# Redesigning a nanobody against an Aeromonas Hpt domain

The target was an Hpt domain-containing protein from Aeromonas, possibly a single domain of it. The binding site lay on helices, spanning a stretch from a glutamine to an arginine and a second stretch bounded by aspartates, with nonpolar side chains among the polar ones.

Target sequence: GISWLTLFGDEEVARSMAREYLEANRQDGEDMMLALARQDTQALVETAHRIKGAARMVGQQALATEAAQLEAAARLKQLDRLDELGQTVQALMDAIRGEMELWLDE

Starting nanobody: QVQLQESGGGLVQAGGSLRLSCAASGNIGSMNVMGWYRQAPGKEREFVAGIALSGRTDYADSVKGRFTISRDNAKNTVYLQMNSLKPEDTAVYYCAVKDFAGSDGPELYYYWGQGTQVTVSS

Modelled complex:
């Protein structure tokens, strides 16, 4: 699974951080979807920035890379790219959430 | 496939109210946004309101304080309560579902209703 014990050094700390990440992941995913629906590029910049930071904290480099691309596209107001980039970010967020939920149910 | 069925449009005097409904049928993913868009003659379609599965909402600035979006997750139905209507609210209103299919790959599904006419007379 995810190397949470290596990252935090203690299983209870790792589980607490995973639960906090799961809540942030859900909230940020909803914020991203609402911002995409409105094409609110400033909201997307802020949300993608948070997703990128959270992904780095938990060692999820692929998600951090895609969130950075979404953030950049939103800053440049490249509206024709936002839905595809958002879809890719959401798919990665869903996959990570699924893995963490399984890990936490142990 | 998701199908959307809208109701509630019509003719109303300025200052009046209307409530739009949109029922979604079919398989909707666990991460979706339902919402309303509108298009007036000669203008681009614009966002009106959106609501996430959790109940979190967002509104266009032009309708904040006058319109309220809500959803009934058990019925997969979204509502738009429109109060203090103005002639500039006249448009065809479209229900939409934006559905991110996370488990089967990175496809964005964007489903639209047929539209319902709202006409606000002065």
């Amino acid at each position: 699974g995810i190397s949470w014990l290596t990252l935090f050094g203690d299983e209870e700390v790792a589980r607490s951080m995973a639960r906090e990440y799961l809540e942030a992941n859900r909230q940020d995913g909803e914020d991203m979807m609402l911002a995409l629906a409105r094409q609110d590029t400033q909201a997307l910049v802020e949300t993608a920035h948070r997703i990128k930071g959270a992904a780095r904290m938990v060692g999820q480099q692929a998600l951090a890379t895609e969130a950075a691309q979404l953030e950049a596209a939103a800053r440049l107001k490249q509206l024709d790219r936002l839905d595809e980039l958002g879809q890719t970010v959401q798919a990665l967020m869903d996959a990570i959430r699924g893995e963490m939920e399984l890990w936490l149910d142990e | 496939q998701v199908q959307l069925q809208e109701s509630g449009g019509g003719l109303v005097q300025a200052g009046g109210s209307l409530r739009l409904s949109c029922a979604a049928s079919g398989n909707i993913g666990s991460m979706n946004v339902m919402g309303w868009y509108r298009q007036a003659p000669g203008k681009e379609r614009e966002f009106v309101a959106g609501i996430a599965l959790s109940g979190r909402t967002d509104y266009a600035d032009s309708v904040k304080g006058r319109f309220t979006i809500s959803r009934d997750n058990a019925k997969n139905t979204v509502y738009l309560q429109m109060n203090s209507l103005k002639p500039e609210d006249t448009a065809v209103y479209y229900c939409a579902v934006k559905d991110f299919a996370g488990s089967d790959g990175p496809e964005l599904y964007y489903y639209w209703g047929q539209g319902t006419q709202v006409t606000v007379s002065s």

All structures and outcomes here came from structure prediction, and none was tested experimentally. Numbering is sequential along each chain rather than by an antibody scheme. Each design was built on the best one so far, the incumbent, and compared with it.

## E107->S

The binder's E107, in CDR3, made a backbone hydrogen bond to target Q87. For this binder, the replacement was predicted to help binding, and it was carried forward. Serine only grazed Q87, so new contacts did not explain the gain. Removing a negative charge near an acidic target surface may have helped.

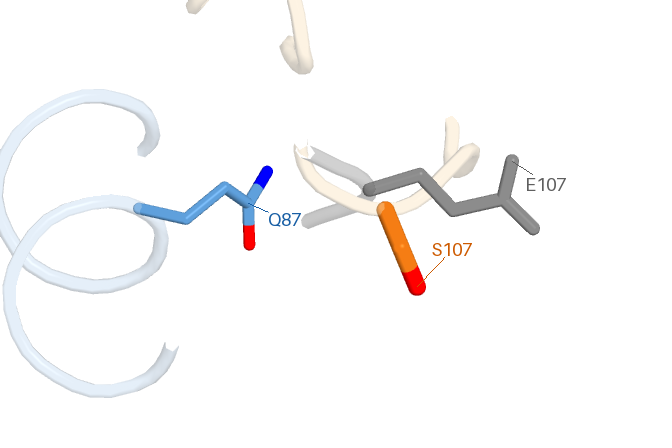
E107->S beside target Q87, with the old side chain gray, the new one orange and target residues blue. Each close-up shows one of several predicted models, with close polar atoms joined by dashes; the discussion ignores those that don't recur across predictions.

## G50->K/Y59->P

In CDR2, G50 lightly touched target L34, and the backbone of Y59 hydrogen-bonded to target R38. This design fell far short of the incumbent in the predictions, with no reliable binding pose. Lysine may not have fitted in glycine's space, or proline may have distorted the backbone.

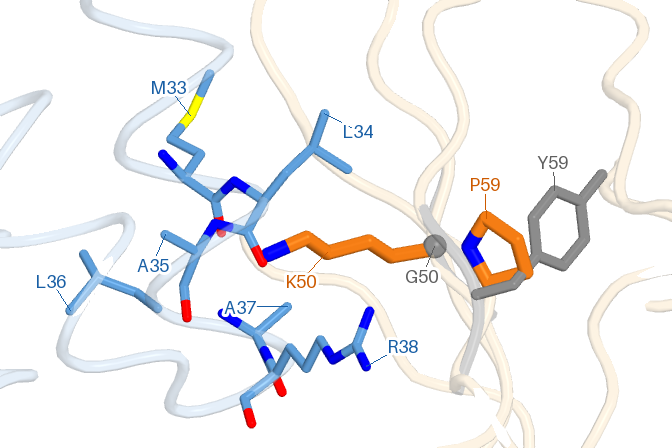
G50->K/Y59->P laid onto the incumbent's pose, with target residues M33 through R38.

## N32->S/S54->T

N32 in CDR1 grazed target M33, while S54 in CDR2 hydrogen-bonded to target E30 through both backbone and side chain. Together, the replacements lowered predicted affinity. S32 remained peripheral, and T54 rested against E30 with its side-chain bond but not the backbone one. Binder D61 also lost its salt bridge to target R38. Neither replacement could be singled out.

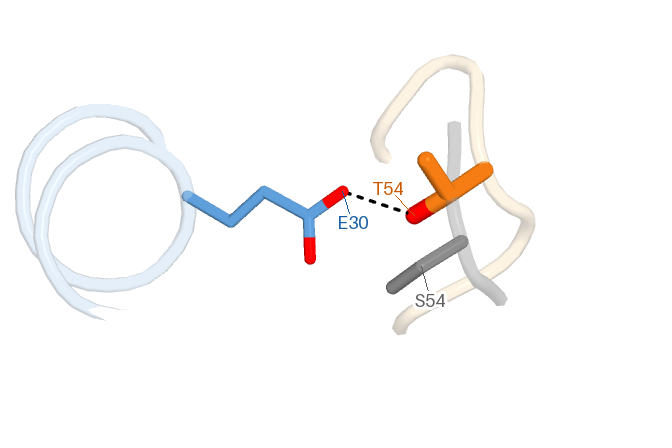
S54->T beside target E30.

## F100->L

F100 in CDR3 lay against target M33, L36 and Q90. Leucine here was predicted to hinder binding. It held on to Q90 alone, suggesting that the larger ring was needed to reach the nonpolar patch formed by M33 and L36.

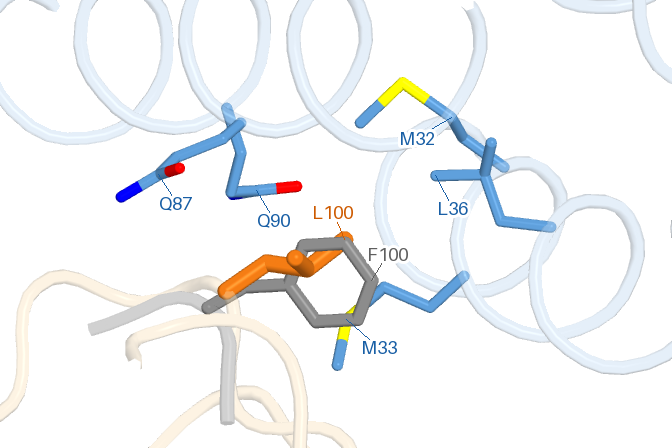
F100->L with target M32, M33, L36, Q87 and Q90.

## R56->K

R56 in CDR2 rested on target E30 and formed a salt bridge with target D31. The lysine design performed like the incumbent in the model and was not adopted. K56 preserved the bridge and leaned on target L34, so either long, positive side chain seemed to suit this acidic spot.

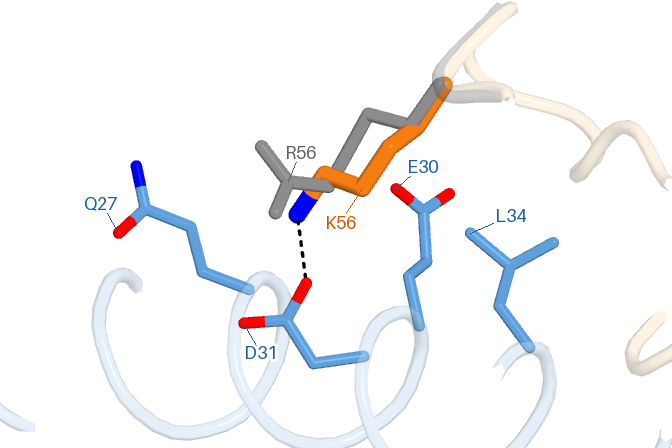
R56->K with target Q27, E30, D31 and L34.

## D58->L

D58 in CDR2 formed a salt bridge with target R38, though it also sat near the like-charged target D40. Leucine sharply lowered predicted affinity, and the model found no dependable pose. Pairing with R38 apparently mattered much more than any repulsion from D40.

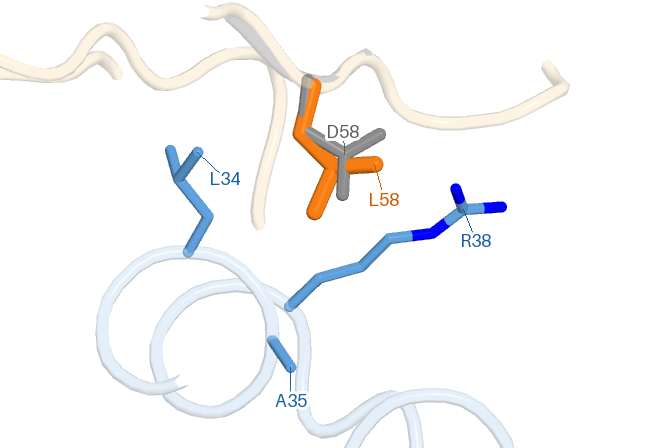
D58->L with target L34, A35 and R38.

## A52->V

A52 in CDR2 sat against target E30 and L34. Valine was predicted to help binding, and this design became the incumbent. V52 touched the same residues, probably filling the space more snugly. Nearby, binder R56 gained a salt bridge to E30 and a hydrogen bond to the backbone of target Q27, although binder S54 lost its backbone bond to E30.

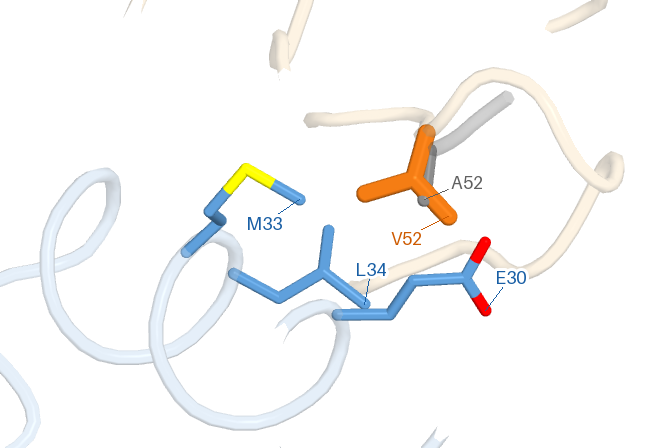
A52->V with target E30, M33 and L34.

## G50->K/F100->R

Binder G50 brushed target L34. F100 covered target M33, L36, Q87 and Q90, with a backbone hydrogen bond to Q87. The design was computed to perform far below the incumbent, and no trustworthy pose emerged. Both designs with K50 had now lost their pose, casting suspicion on it, but putting charged arginine against a nonpolar patch could also have been responsible.

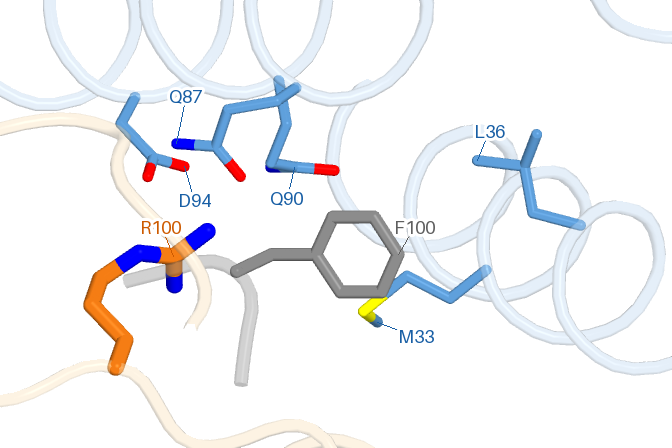
F100->R laid onto the incumbent's pose, with target M33, L36, Q87, Q90 and D94.

## V33->Y/S107->H

Binder V33, in CDR1, touched target A37, and in this incumbent the backbone of S107 hydrogen-bonded to target Q87. The pair greatly reduced predicted affinity. Y33 still met A37, but H107 only skimmed Q87. Binder F100 lost target L36, and R56 lost its bond to target Q27. Either larger side chain may have nudged the binder out of position.

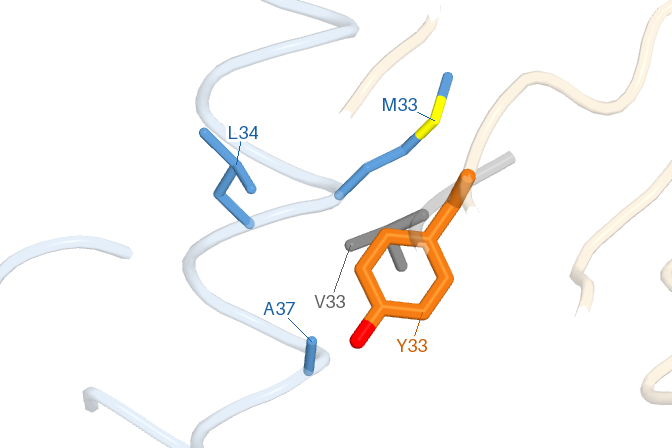
V33->Y with target M33, L34 and A37.

## V52->H/P106->H

Binder V52 sat against target E30 and L34, while P106 in CDR3 hardly reached target Q87. The histidines were predicted to hinder binding severely. H52 added contact with target M33, H106 had no stable partner, and binder V33 came away from target A37. Crowding at position 52 was plausible, though not tested alone.

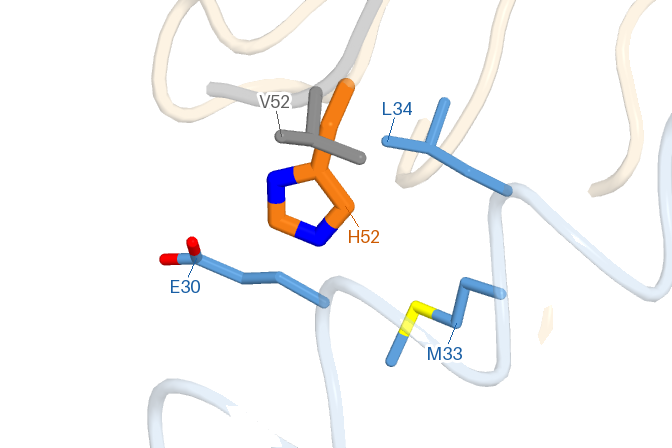
V52->H with target E30, M33 and L34.

## S30->R/M31->L

In CDR1, binder S30 had no lasting contact with the target, and binder M31 lay on target M33. This design outperformed the incumbent in the model and took its place. R30 found no steady partner either, while L31 settled against target Q90 and D94. That new packing may have helped, as may arginine's charge facing an acidic target.

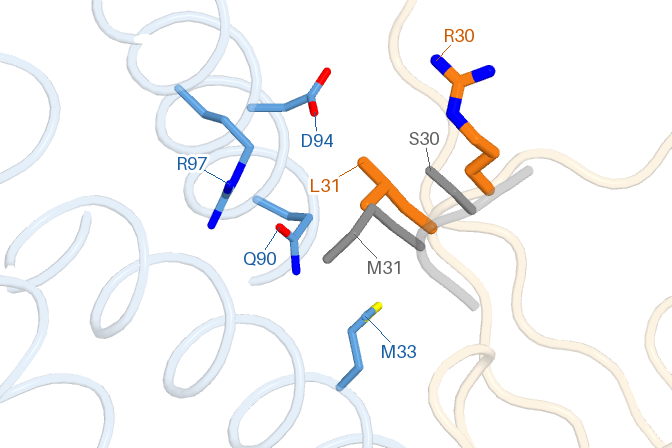
S30->R/M31->L with target M33, Q90, D94 and R97.

## P106->L

Binder P106 made only glancing contact with target Q87. Leucine left predicted affinity about unchanged, so proline stayed. L106 was just as peripheral, which probably left its extra nonpolar surface with little to do.

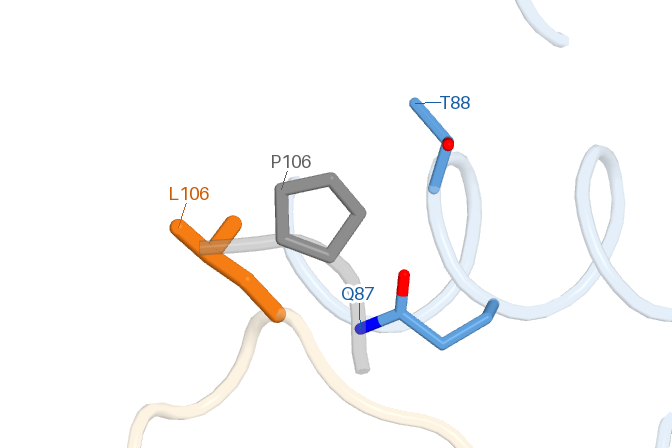
P106->L with target Q87 and T88.

## L31->P/Y110->E

Binder L31 rested on target Q90 and D94, and Y110 in CDR3 lay against target D83 and hydrogen-bonded to it. The pair was predicted to help binding, and both were carried forward. P31 spanned target M33 and Q90, and may have steadied CDR1. E110 gave up the hydrogen bond and put a like charge near D83. The contacts offered no reason for glutamate to help, but the effects were not separated.

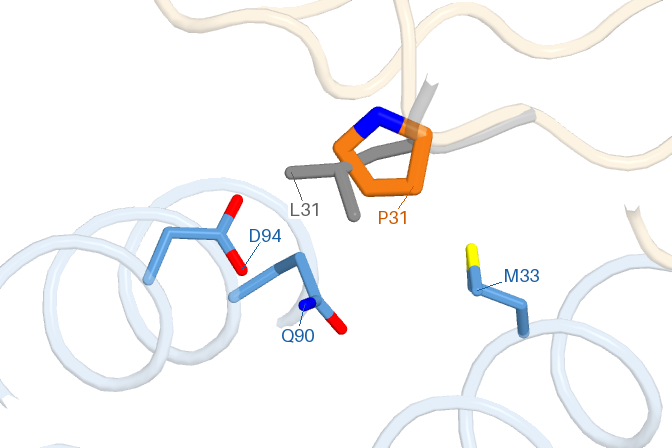
L31->P with target M33, Q90 and D94.

## Y59->F

Binder Y59 hydrogen-bonded to target R38 through its backbone. The phenylalanine design was computed to match the incumbent and was set aside. The backbone bond survived, suggesting that the tyrosine hydroxyl contributed little.

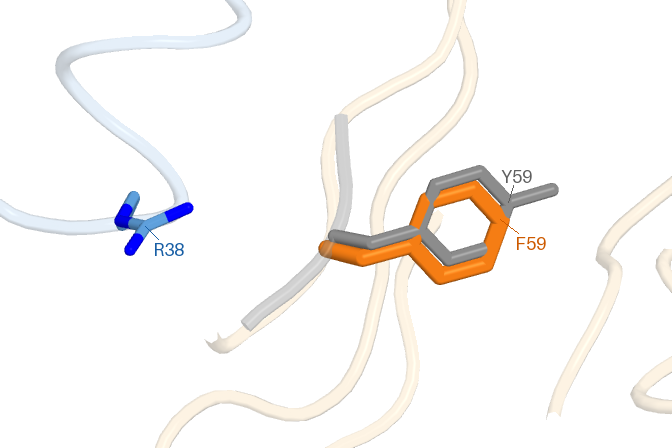
Y59->F beside target R38.

## N32->L/L108->V

Binder N32 grazed target M33, and L108 in CDR3 lay across target D83 and Q87. These replacements cut predicted affinity steeply. L32 now pressed on M33, but binder P31 lost M33 and Q90, and V52 also lost M33. V108 had no steady target contact. Valine was probably too short, although L32 may also have displaced its neighbors.

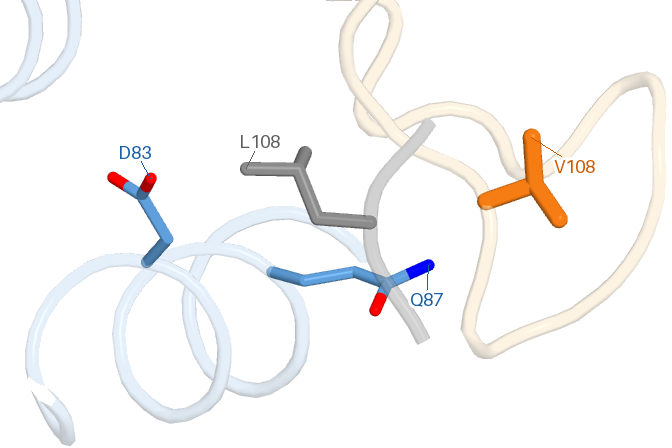
L108->V with target D83 and Q87.

## Y59->I

Binder Y59 still held target R38 by a backbone hydrogen bond. Isoleucine was predicted to be roughly neutral for binding, and tyrosine was retained. I59 only brushed R38, and binder D61 lost its salt bridge to that arginine. Those contacts therefore looked more dispensable than the bridge from D58.

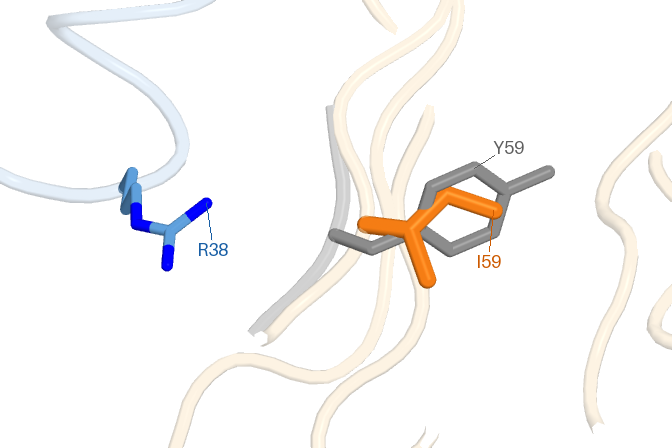
Y59->I beside target R38.

## V33->F

Binder V33 nestled against target M33 and A37. The phenylalanine design underperformed the incumbent in the model. F33 added target L34, but binder P31 lost M33 and Q90, and V52 lost M33. The ring seemed to win its contact at its neighbors' expense, consistent with possible crowding in the earlier tyrosine design.

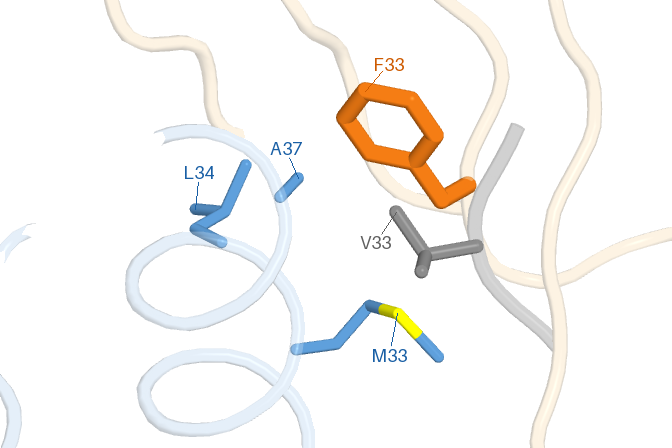
V33->F with target M33, L34 and A37.

## V33->I/F100->A

Binder V33 touched target M33 and A37, while F100 spread over target M33, L36, G86, Q87 and Q90. Predicted affinity dropped a long way with this pair. I33 traded A37 for target L34, and A100 merely skimmed Q90 and target D94. Losing the ring probably mattered, given the result with leucine, but isoleucine may have added to the cost.

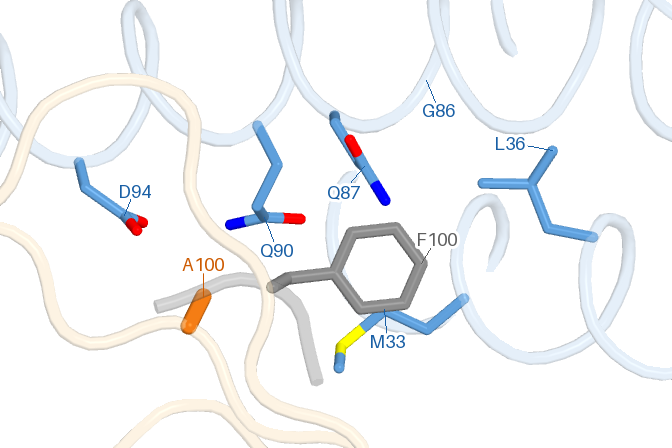
F100->A with target M33, L36, G86, Q87, Q90 and D94.

## The resulting nanobody

The best design overall came from the L31->P/Y110->E step. Relative to the start it carried S30->R/M31->P/A52->V/E107->S/Y110->E. It was predicted to bind far better than the starting nanobody, with a confidently modelled interface.

Final sequence: QVQLQESGGGLVQAGGSLRLSCAASGNIGRPNVMGWYRQAPGKEREFVAGIVLSGRTDYADSVKGRFTISRDNAKNTVYLQMNSLKPEDTAVYYCAVKDFAGSDGPSLYEYWGQGTQVTVSS

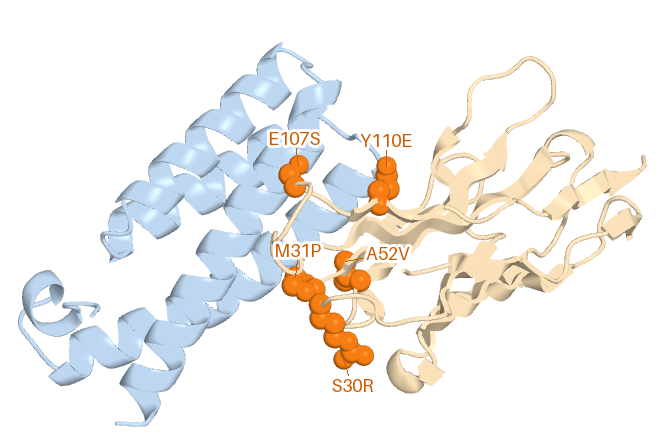
The whole final complex, with the target pale blue, the binder pale orange and side chains that differ from the start as orange spheres.

## What this target wants from a binder

The predictions favored closely fitted nonpolar side chains around target M33, L34, L36 and A37. On the binder, that meant a large aromatic at 100, valine at 33 and valine over alanine at 52. Proline at 31 and leucine at 108 extended the packing toward target Q90, Q87 and D83, though neither was tested in isolation.

Around that center, the predictions favored complementary charges: aspartate at binder 58 for target R38, and arginine or lysine at 56 for the acidic patch at target E30 and D31. Binder S54 also hydrogen-bonded to E30. Binder K98 paired with target D83, and framework Y37 and F47 met target A37, but these three were never varied. Serine was preferred to glutamate at 107, while 59 tolerated phenylalanine or isoleucine and 106 tolerated leucine.

The model argued most directly against removing the charge at 58, shrinking 100 or placing a bulky ring at 33. Lysine at 50, histidine at 52 and valine at 108 also looked risky, but each appeared only alongside another replacement.